Stepwise mutation of an antibody Fv directed at a HicA family toxin

The target was a type II toxin-antitoxin system HicA family toxin from Bacteria.

Target sequence: MKLPRDLSGTEVARRLARHYGYRVTRTRGSHMTVTLTARGEDHQVTVPRHRDVRIGTLNAIIADVAAFLGLPKQAVCDTLFG

Starting antibody Fv, heavy chain (HC) and light chain (LC), each numbered sequentially from its first residue: VH: EVQLVESGGGLVQPGGSLRLSCAASEFKLKYFEISWVRQAPGKGLEWVSVIDIDGSTKYADSVKGRFTISRDNSKNTLYLQMNSLRAEDTGVYYCARSVVDRIDYWGQGTLVTVSS VL: DIQMTQSPSSLSASVGDRVTITCQASQDIKRGLNWYQQKPGKAPKLLIFDATNLQTGVPSRFSASGSGTDFTFTISSLQPEDIATYYCHQSSSSPSTFGQGTRLEIK

Predicted complex (target, then binder):
């Protein structure tokens, strides 16, 4: 799974909103929370506000989103970054 | 931007056939549930068919056996093959992307008119 | 199939009025209800999902409530650009189904 370098947290949040409906619901210092409401549940993901989100953090975000959506990590990666 | 663009609509006689296309941009169709939804002139929205991520398909009873939904992942295009068309199939046909049980993007629609 | 019954079928109201539309499901759909707006000549647009949640970019004058079988959609202060047909949509059970629509006009 090939992940981009040099993406800001704001851009990651924007792509999550565009393709899966996540919304920024809280901003606290260097992090924001994006939330997807589905199936009567709120799924929350913390996204760093850094100009360059580290690859390990990006991979963790993708894994978390994929698990909630019931999708392969590659499907989420391709949708967000492909 | 995420876009869905339908084409292939037109005037056809009862009993005829048409194939609708829906070209997607800025996302890959194979990773989403994609539907056809139609709207007869002056009437409400009616779900027609869906193809899920795993390729499984479902159809409204009114079109079952006559319509076939499919996709070509290499062209990122959804199709609706409509056979044995009837006057009641007349309407605007929308391509719709779903995320978690809701439609977040719709195409502009393509008009199908079934008339003598 | 789950039938969705919308009321009223049409209504006229003045700018600034509070507008209420209801939607009833033929069986329990929990929170699996969405509301769409369709302006003349345009594709539908998602306004509200999971019964009560506003889609991003939708004005706060729109709201909705309900669960189970009875759902309500409200425009708190009607604006001229709100002329449209509104549809409820259940996605709790396949096939997903739409209400017949409510056509909203300005007096």
């Amino acid at each position: 799974m090939k992940l981009p370098r040099d993406l800001s947290g704001t851009e990651v949040a924007r792509r999550l909103a565009r393709h899966y409906g996540y919304r920024v619901t809280r901003t606290r210092g260097s992090h924001m929370t994006v939330t997807l409401t589905a199936r009567g549940e709120d799924h929350q993901v913390t996204v760093p506000r850094h100009r360059d989100v580290r690859i390990g953090t990006l991979n963790a975000i993708i894994a978390d989103v994929a698990a909630f959506l019931g999708l392969p990590k590659q499907a989420v990666c391709d949708t967000l970054f492909g | 931007e995420v876009q869905l663009v339908e084409s292939g609509g037109g005037l056809v006689q009862p009993g005829g056939s048409l194939r609708l296309s829906c070209a997607a941009s800025e996302f890959k169709l194979k990773y989403f549930e994609i539907s056809w939804v139609r709207q007869a002139p002056g009437k409400g929205l009616e779900w027609v068919s869906v193809i899920d991520i795993d390729g499984s398909t479902k159809y409204a009873d009114s079109v079952k056996g006559r319509f076939t939904i499919s996709r070509d992942n290499s062209k990122n295009t959804l199709y609706l093959q409509m056979n044995s068309l009837r006057a009641e199939d007349t309407g605007v046909y929308y391509c719709a992307r779903s995320v978690v049980d809701r439609i977040d993007y719709w195409g502009q629609g393509t008009l199908v008119t079934v008339s003598s | 199939d789950i039938q969705m019954t919308q009321s009223p079928s049409s209504l006229s109201a003045s700018v600034g009025d509070r507008v209420t539309i209801t939607c009833q499901a033929s069986q329990d759909i929990k929170r699996g209800l969405n509301w769409y707006q369709q302006k003349p000549g345009k594709a539908p647009k998602l306004l509200i999902f999971d019964a009560t949640n506003l889609q991003t970019g939708v004005p706060s004058r729109f709201s909705a409530s309900g669960s189970g079988t009875d759902f309500t959609f409200t425009i708190s202060s009607l604006q001229p650009e709100d002329i449209a047909t509104y549809y409820c949509h259940q996605s709790s059970s396949s096939p997903s189904t739409f209400g017949q629509g409510t056509r909203l006009e300005i007096k």

Every structure and every binding outcome described here was computed; none was measured.

1. The first mutation was HC F32M, in CDR-H1 of the starting design, which served as the first incumbent. Set against it, the variant was predicted to be a much weaker binder of the target, and the starting design was kept. HC Phe32 had packed against target Tyr20 and Thr79. Met32 stayed near these residues and target His19 but made only marginal contact, and HC Val100 no longer packed on target Leu36. The likely reason is the loss of the aromatic ring, which a flexible methionine did not replace.

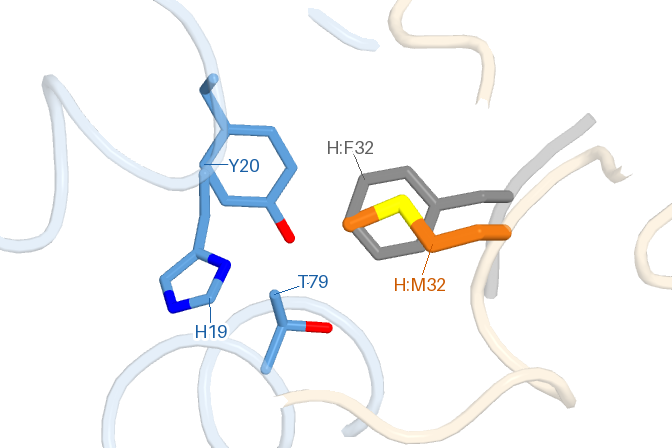
Close-up of HC F32M with target His19, Tyr20 and Thr79; the old side chain is gray, the new one orange and the target's residues blue. Throughout, dashed lines are the polar contacts of just the one model drawn; only those that persist from model to model count as bonds in the text.

2. Step 2 combined HC D54E in CDR-H2 + LC N53H in CDR-L2 + LC S92K in CDR-L3. It seemed that this set, when placed in the incumbent, was favorable to binding in the model, and all three mutations were carried forward. Only LC position 53 touched the target directly: Asn53 had packed on target Thr37, and His53 did the same. HC residue 54 and LC residue 92 had no lasting contact before or after. HC Val100 shifted from target Leu36 to target Arg39, and HC Val2 released target Arg18. The contacts do not explain the gain, and it cannot be assigned to any one of the three.

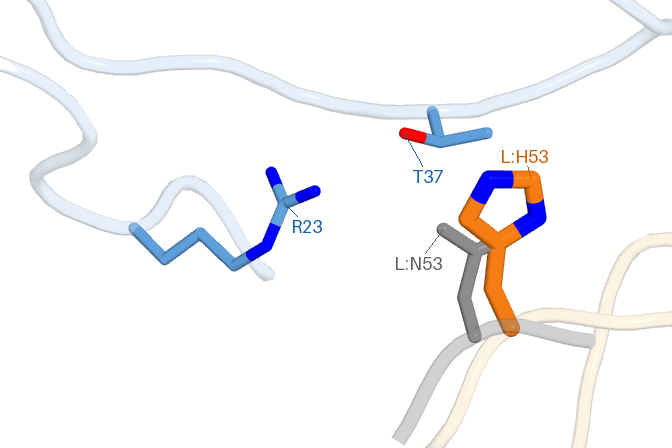
Close-up of LC N53H with target Arg23 and Thr37.

3. Step 3 tested HC R102W, in CDR-H3. In silico, the variant's affinity declined relative to the incumbent, which was retained. HC Arg102 had hydrogen-bonded to the backbone of target Thr37; Trp102 instead packed on target Leu36 and Ala38. The new hydrophobic contact came with losses elsewhere: the salt bridge from HC Glu26 to target Arg18, the packing of HC Val100 on target Arg39, and the hydrogen bond from LC Asp50 to the backbone of target Gly40. HC Val2 regained its packing on target Arg18. One plausible reading is that the added nonpolar contact did not repay the polar ones given up.

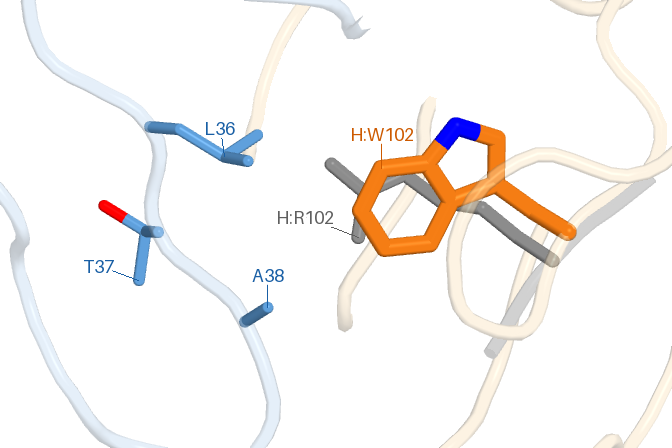
Close-up of HC R102W with target Leu36, Thr37 and Ala38.

4. Step 4 tested LC L54W, in CDR-L2. Computationally, the binder carrying it bound comparably to the incumbent, which was left unchanged. Neither LC Leu54 nor Trp54 held a steady contact with the target. A larger aromatic side chain that finds no partner would be expected to change little, and this agrees with the predicted result.

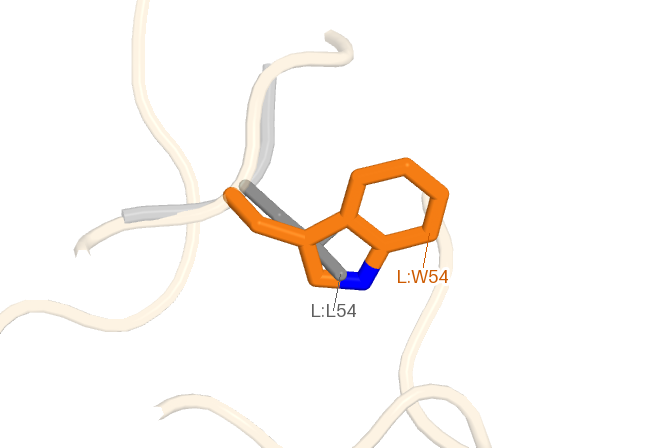
Close-up of LC L54W, with no target residue close enough to be drawn.

5. Step 5 combined HC E26Y in CDR-H1 + HC V99Y and HC Y105W in CDR-H3 + LC D50L in CDR-L2. The variant, set against the incumbent, was predicted to be a far weaker binder of the target, and none of the four was kept. Before the change, HC Glu26 formed a salt bridge with target Arg18, HC Val99 packed on target Tyr20, and HC Tyr105 lay at the margin of target Arg18. LC Asp50 packed on target Thr37 and hydrogen-bonded to the backbone of target Gly40. The model gave no reliable placement for the mutated binder, so its new contacts cannot be read. Leucine at LC 50 could not have kept the side-chain hydrogen bond, but the share of each mutation in the loss is unknown.

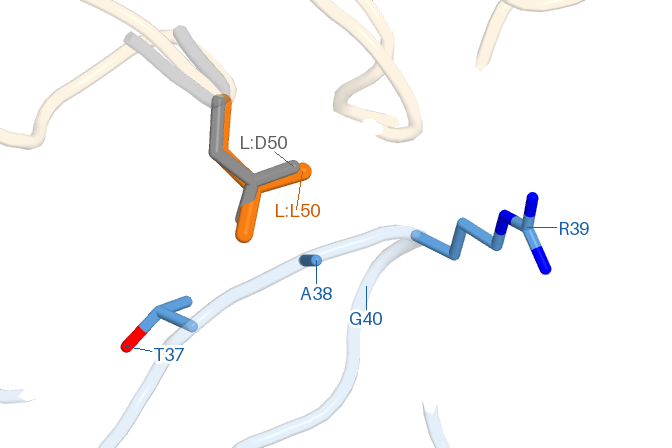
Close-up of LC D50L with target Thr37, Ala38, Arg39 and Gly40.

6. Step 6 combined HC E26Q and HC F32Y in CDR-H1 + HC D104G in CDR-H3. It seemed that the set, when placed in the incumbent, was strongly unfavorable to predicted binding, and it was dropped. HC Glu26 had been paired with target Arg18, HC Phe32 had packed on target Tyr20 and Thr79, and HC Asp104 had only grazed target His19. Again no trustworthy docked arrangement emerged, which leaves the new contacts unknown. Tyrosine keeps the ring of Phe32 but adds a polar hydroxyl, which may have suited that packed position poorly; the other two mutations could equally have contributed.

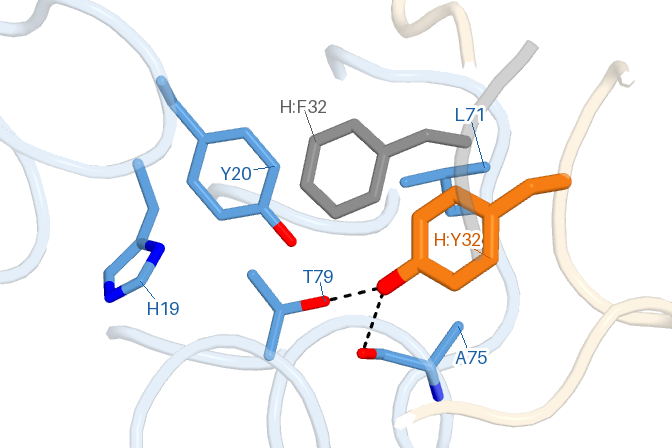
Close-up of HC F32Y with target His19, Tyr20, Leu71, Ala75 and Thr79.

7. Step 7 combined HC Y31A in CDR-H1 + HC R97N, HC D101Q and HC Y105N in CDR-H3. In silico, the variant's affinity fell far below that of the incumbent, which stood. HC Tyr31 had packed on target Ala75 and Asp78 and hydrogen-bonded to Asp78. HC Arg97 had hydrogen-bonded to target His19 and to the backbone of target Arg18. HC Asp101 and HC Tyr105 had been peripheral, near target Ala38 and Arg39 and near target Arg18, respectively. The mutated complex could not be placed with confidence. Alanine at HC 31 removes both the ring and the hydroxyl, a probable cost, although the four changes were not separated here.

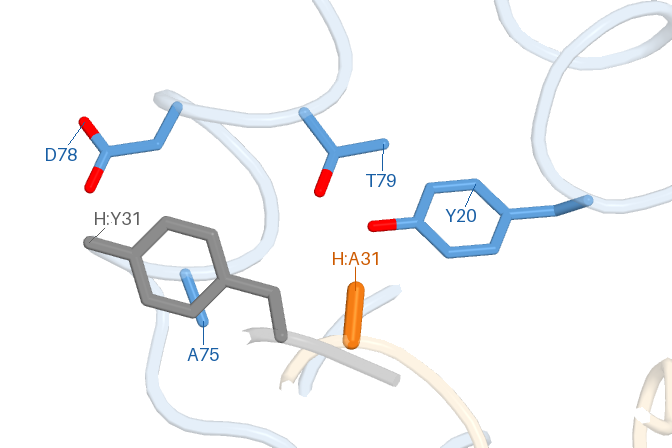
Close-up of HC Y31A with target Tyr20, Ala75, Asp78 and Thr79.

8. Step 8 combined HC E26Q in CDR-H1 + HC D101Q in CDR-H3 + LC R31T in CDR-L1. Computationally, the binder carrying them bound about as well as the incumbent, and they were not adopted. HC Glu26 had formed a salt bridge with target Arg18; the uncharged Gln26 lost it and made only a glancing contact with target His19. HC Gln101 remained at the edge of target Arg39, and LC Thr31, like Arg31 before it, lay just within reach of target Gly40. HC Val100 moved from target Arg39 back to target Leu36. The salt bridge at HC 26 therefore appeared dispensable in this combination, perhaps because the other changes offset its loss.

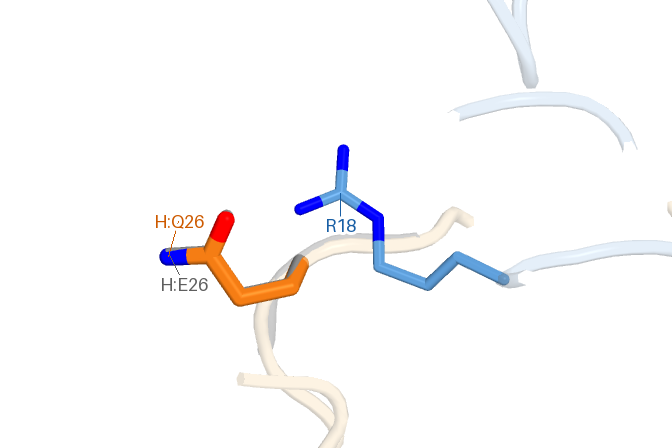
Close-up of HC E26Q with target Arg18.

9. Step 9 tested HC Y31I, in CDR-H1. The variant, set against the incumbent, was predicted to be a much weaker binder of the target, and the incumbent was retained. HC Tyr31 had packed on target Ala75 and Asp78 and hydrogen-bonded to Asp78. With isoleucine there, no dependable pose was obtained. Isoleucine is bulky enough to pack but has no side-chain group able to hydrogen-bond with an aspartate, which probably accounts for at least part of the loss.

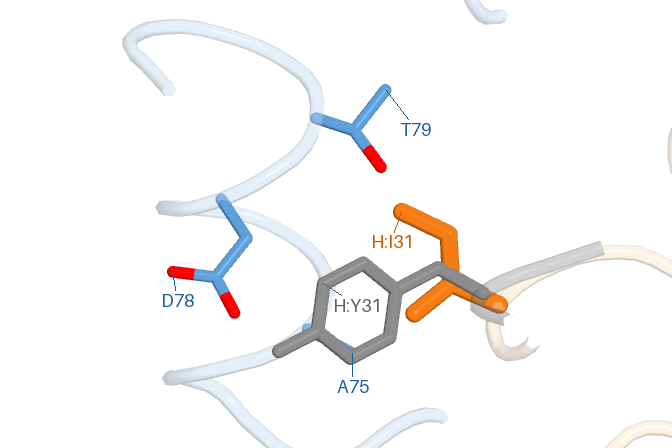
Close-up of HC Y31I with target Ala75, Asp78 and Thr79.

10. Step 10 tested HC D101Q alone, in CDR-H3. It seemed that this mutation, when placed in the incumbent, was inconsequential for predicted binding, and it was not carried forward. HC Asp101 had made slight contact with target Ala38 and Arg39; Gln101 kept only the slight contact with Arg39, and HC Val100 stopped packing on that residue. A marginal position would be expected to tolerate such a change.

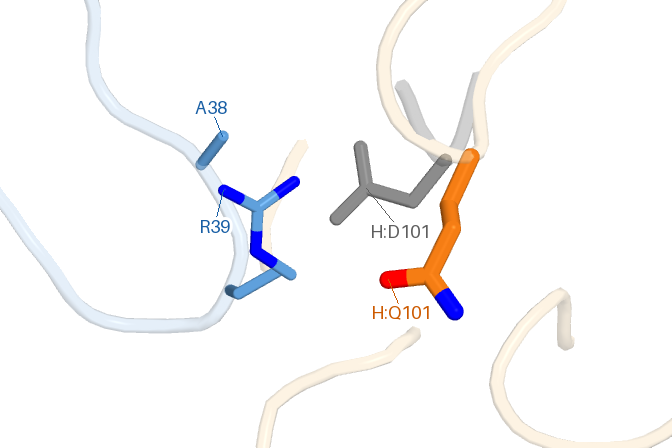
Close-up of HC D101Q with target Ala38 and Arg39.

11. Step 11 tested HC F27M, in CDR-H1. In silico, the variant's affinity declined relative to the incumbent, which was kept. HC Phe27 had made only light contact with target His19, and Met27 made no steady contact at all. So small a change at the interface does not fully explain the result; the loss of an aromatic ring within the loop may have mattered as well.

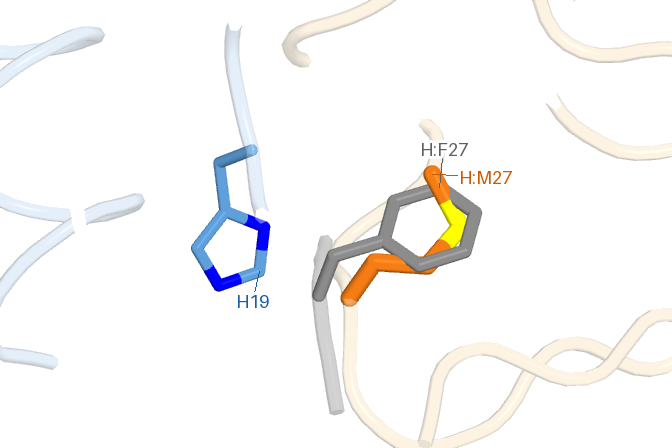
Close-up of HC F27M with target His19.

12. Step 12 combined HC R102W and HC D104N in CDR-H3 + LC L54W in CDR-L2 + LC S91G in CDR-L3. Computationally, the binder carrying them bound favorably compared with the incumbent, and all four were carried forward. HC Trp102 packed on target Leu36 and Ala38, as it had alone in step 3. HC Asn104 hydrogen-bonded to the backbone of target His19, where Asp104 had made only slight contact. LC Trp54, idle in step 4, now packed on target Arg23, while LC residue 91 remained free of the target. HC Arg97 also gained a hydrogen bond to the backbone of target His19, LC Arg31 packed on target Gly40, and HC Val2 packed on target Arg18. Since R102W alone had been predicted to hurt and L54W alone to be neutral, the benefit probably came from D104N, S91G or the combination.

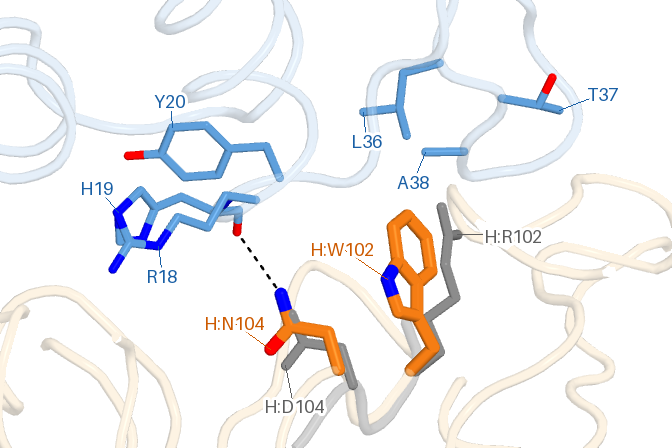
Close-up of HC R102W and HC D104N with target Arg18, His19, Tyr20, Leu36, Thr37 and Ala38.

13. Step 13 combined HC V99I in CDR-H3 + LC R31I in CDR-L1 + LC T56V in CDR-L2. The variant, set against the incumbent, was predicted to be a far weaker binder of the target, and none was adopted. HC Ile99 still packed on target Tyr20, as Val99 had. LC Ile31 made weaker contact with target Gly40 than Arg31 had, and LC Val56 kept only a slight touch on target Arg23. Elsewhere, HC Arg97 lost its hydrogen bond to the backbone of target Arg18, HC Trp102 left target Leu36, and LC Phe49 left target Gly21. The larger isoleucine at HC 99 may have disturbed its neighbors, but the three mutations were not tested apart.

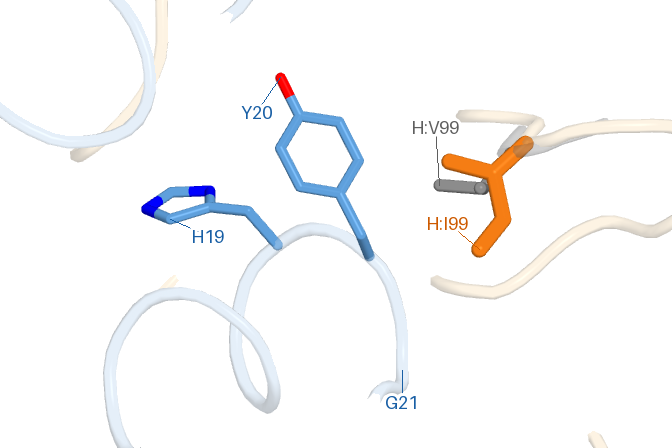
Close-up of HC V99I with target His19, Tyr20 and Gly21.

14. Step 14 tested HC E33P, in CDR-H1. It seemed that this mutation, when placed in the incumbent, was favorable to predicted binding, and it was carried forward. Neither HC Glu33 nor Pro33 had a steady contact with the target, and the only recorded change was that HC Val2 ceased to pack on target Arg18. The contacts do not explain the gain. Proline restricts the backbone, so an effect on the loop itself is possible but unproven.

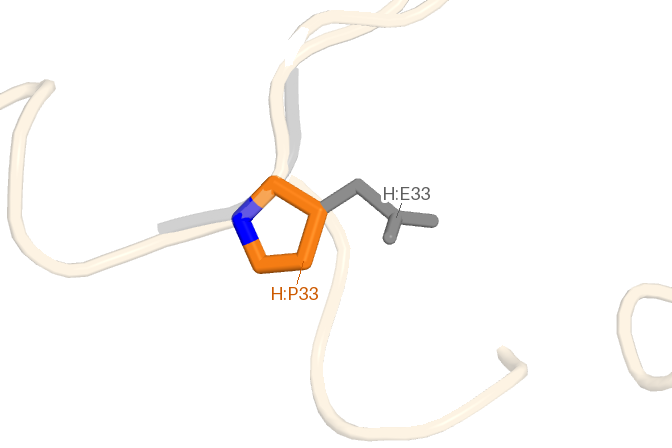
Close-up of HC E33P, with no target residue close enough to be drawn.

15. Step 15 combined HC V99L in CDR-H3 + LC F49N in the framework + LC D50N and LC H53Q in CDR-L2. In silico, the variant's affinity dropped far below that of the incumbent, which was retained. HC Leu99 packed on target Tyr20 and added target Leu69. LC Phe49 had packed on target Gly21 and Leu36; Asn49 exchanged this for a hydrogen bond to the backbone of target Thr37. LC Asn50 kept its packing on target Thr37 and Ala38 but, of the hydrogen bonds Asp50 had made to the backbone of target Ala38, Arg39 and Gly40, held only the one to Gly40. LC Gln53 lost the hydrogen bond of His53 to the backbone of target Gly21, though it added contacts at target Arg23 and Thr37. LC Trp54 also left target Arg23. Replacing the nonpolar Phe49 with a polar residue was probably costly, but no single mutation can be held responsible.

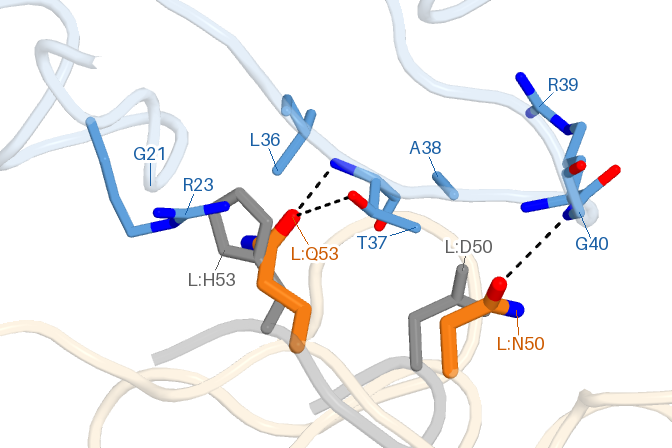
Close-up of LC H53Q and LC D50N with target Gly21, Arg23, Leu36, Thr37, Ala38, Arg39 and Gly40.

The overall best design was therefore the incumbent from step 14, predicted to bind far better than the starting design. It carried HC E33P + D54E + R102W + D104N and LC N53H + L54W + S91G + S92K: VH: EVQLVESGGGLVQPGGSLRLSCAASEFKLKYFPISWVRQAPGKGLEWVSVIDIEGSTKYADSVKGRFTISRDNSKNTLYLQMNSLRAEDTGVYYCARSVVDWINYWGQGTLVTVSS VL: DIQMTQSPSSLSASVGDRVTITCQASQDIKRGLNWYQQKPGKAPKLLIFDATHWQTGVPSRFSASGSGTDFTFTISSLQPEDIATYYCHQGKSSPSTFGQGTRLEIK

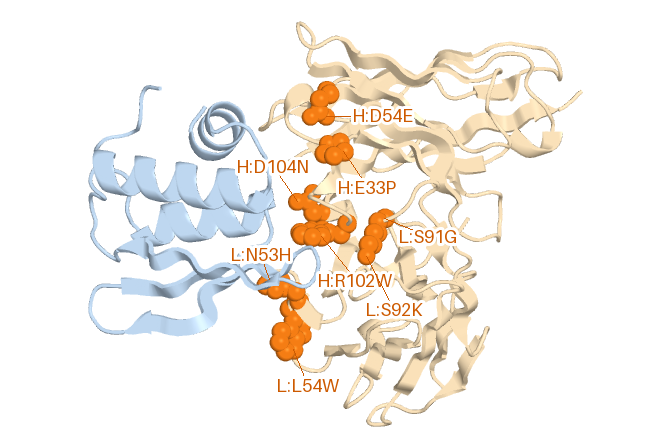
The whole final complex, with the target pale blue, the binder pale orange and the side chains that differ from the start shown as orange spheres.

What this target wants from a binder, as far as the predictions go, began with two aromatic residues in CDR-H1. HC 31 favored tyrosine, which both packed on target Ala75 and hydrogen-bonded to target Asp78; isoleucine alone was heavily penalized. HC 32 favored phenylalanine against target Tyr20 and Thr79; methionine alone was heavily penalized, and tyrosine appeared only in a failing group. HC 27 also favored phenylalanine over methionine.

In CDR-H3, the predictions favored keeping the compact valine at HC 99, since tyrosine, isoleucine and leucine each occurred in a strongly losing set, though never alone. Arginine at HC 97 and asparagine at HC 104 supplied hydrogen bonds around target His19. Tryptophan at HC 102 suited the nonpolar patch of target Leu36 and Ala38 only in the company of other mutations.

On the light chain, the favored pattern was a nonpolar aromatic at LC 49, an aspartate at LC 50 to hydrogen-bond along the backbone of target Ala38 to Gly40, and histidine at LC 53 near target Gly21 and Thr37. The evidence against alternatives there came only from combined mutations. HC 26 and HC 101 tolerated glutamine, and proline at HC 33 was favored without a visible contact to explain it. The predictions advised most clearly against removing the aromatic residues at HC 31 and HC 32, and more tentatively against enlarging HC 99 or giving up the polar side chain at LC 50.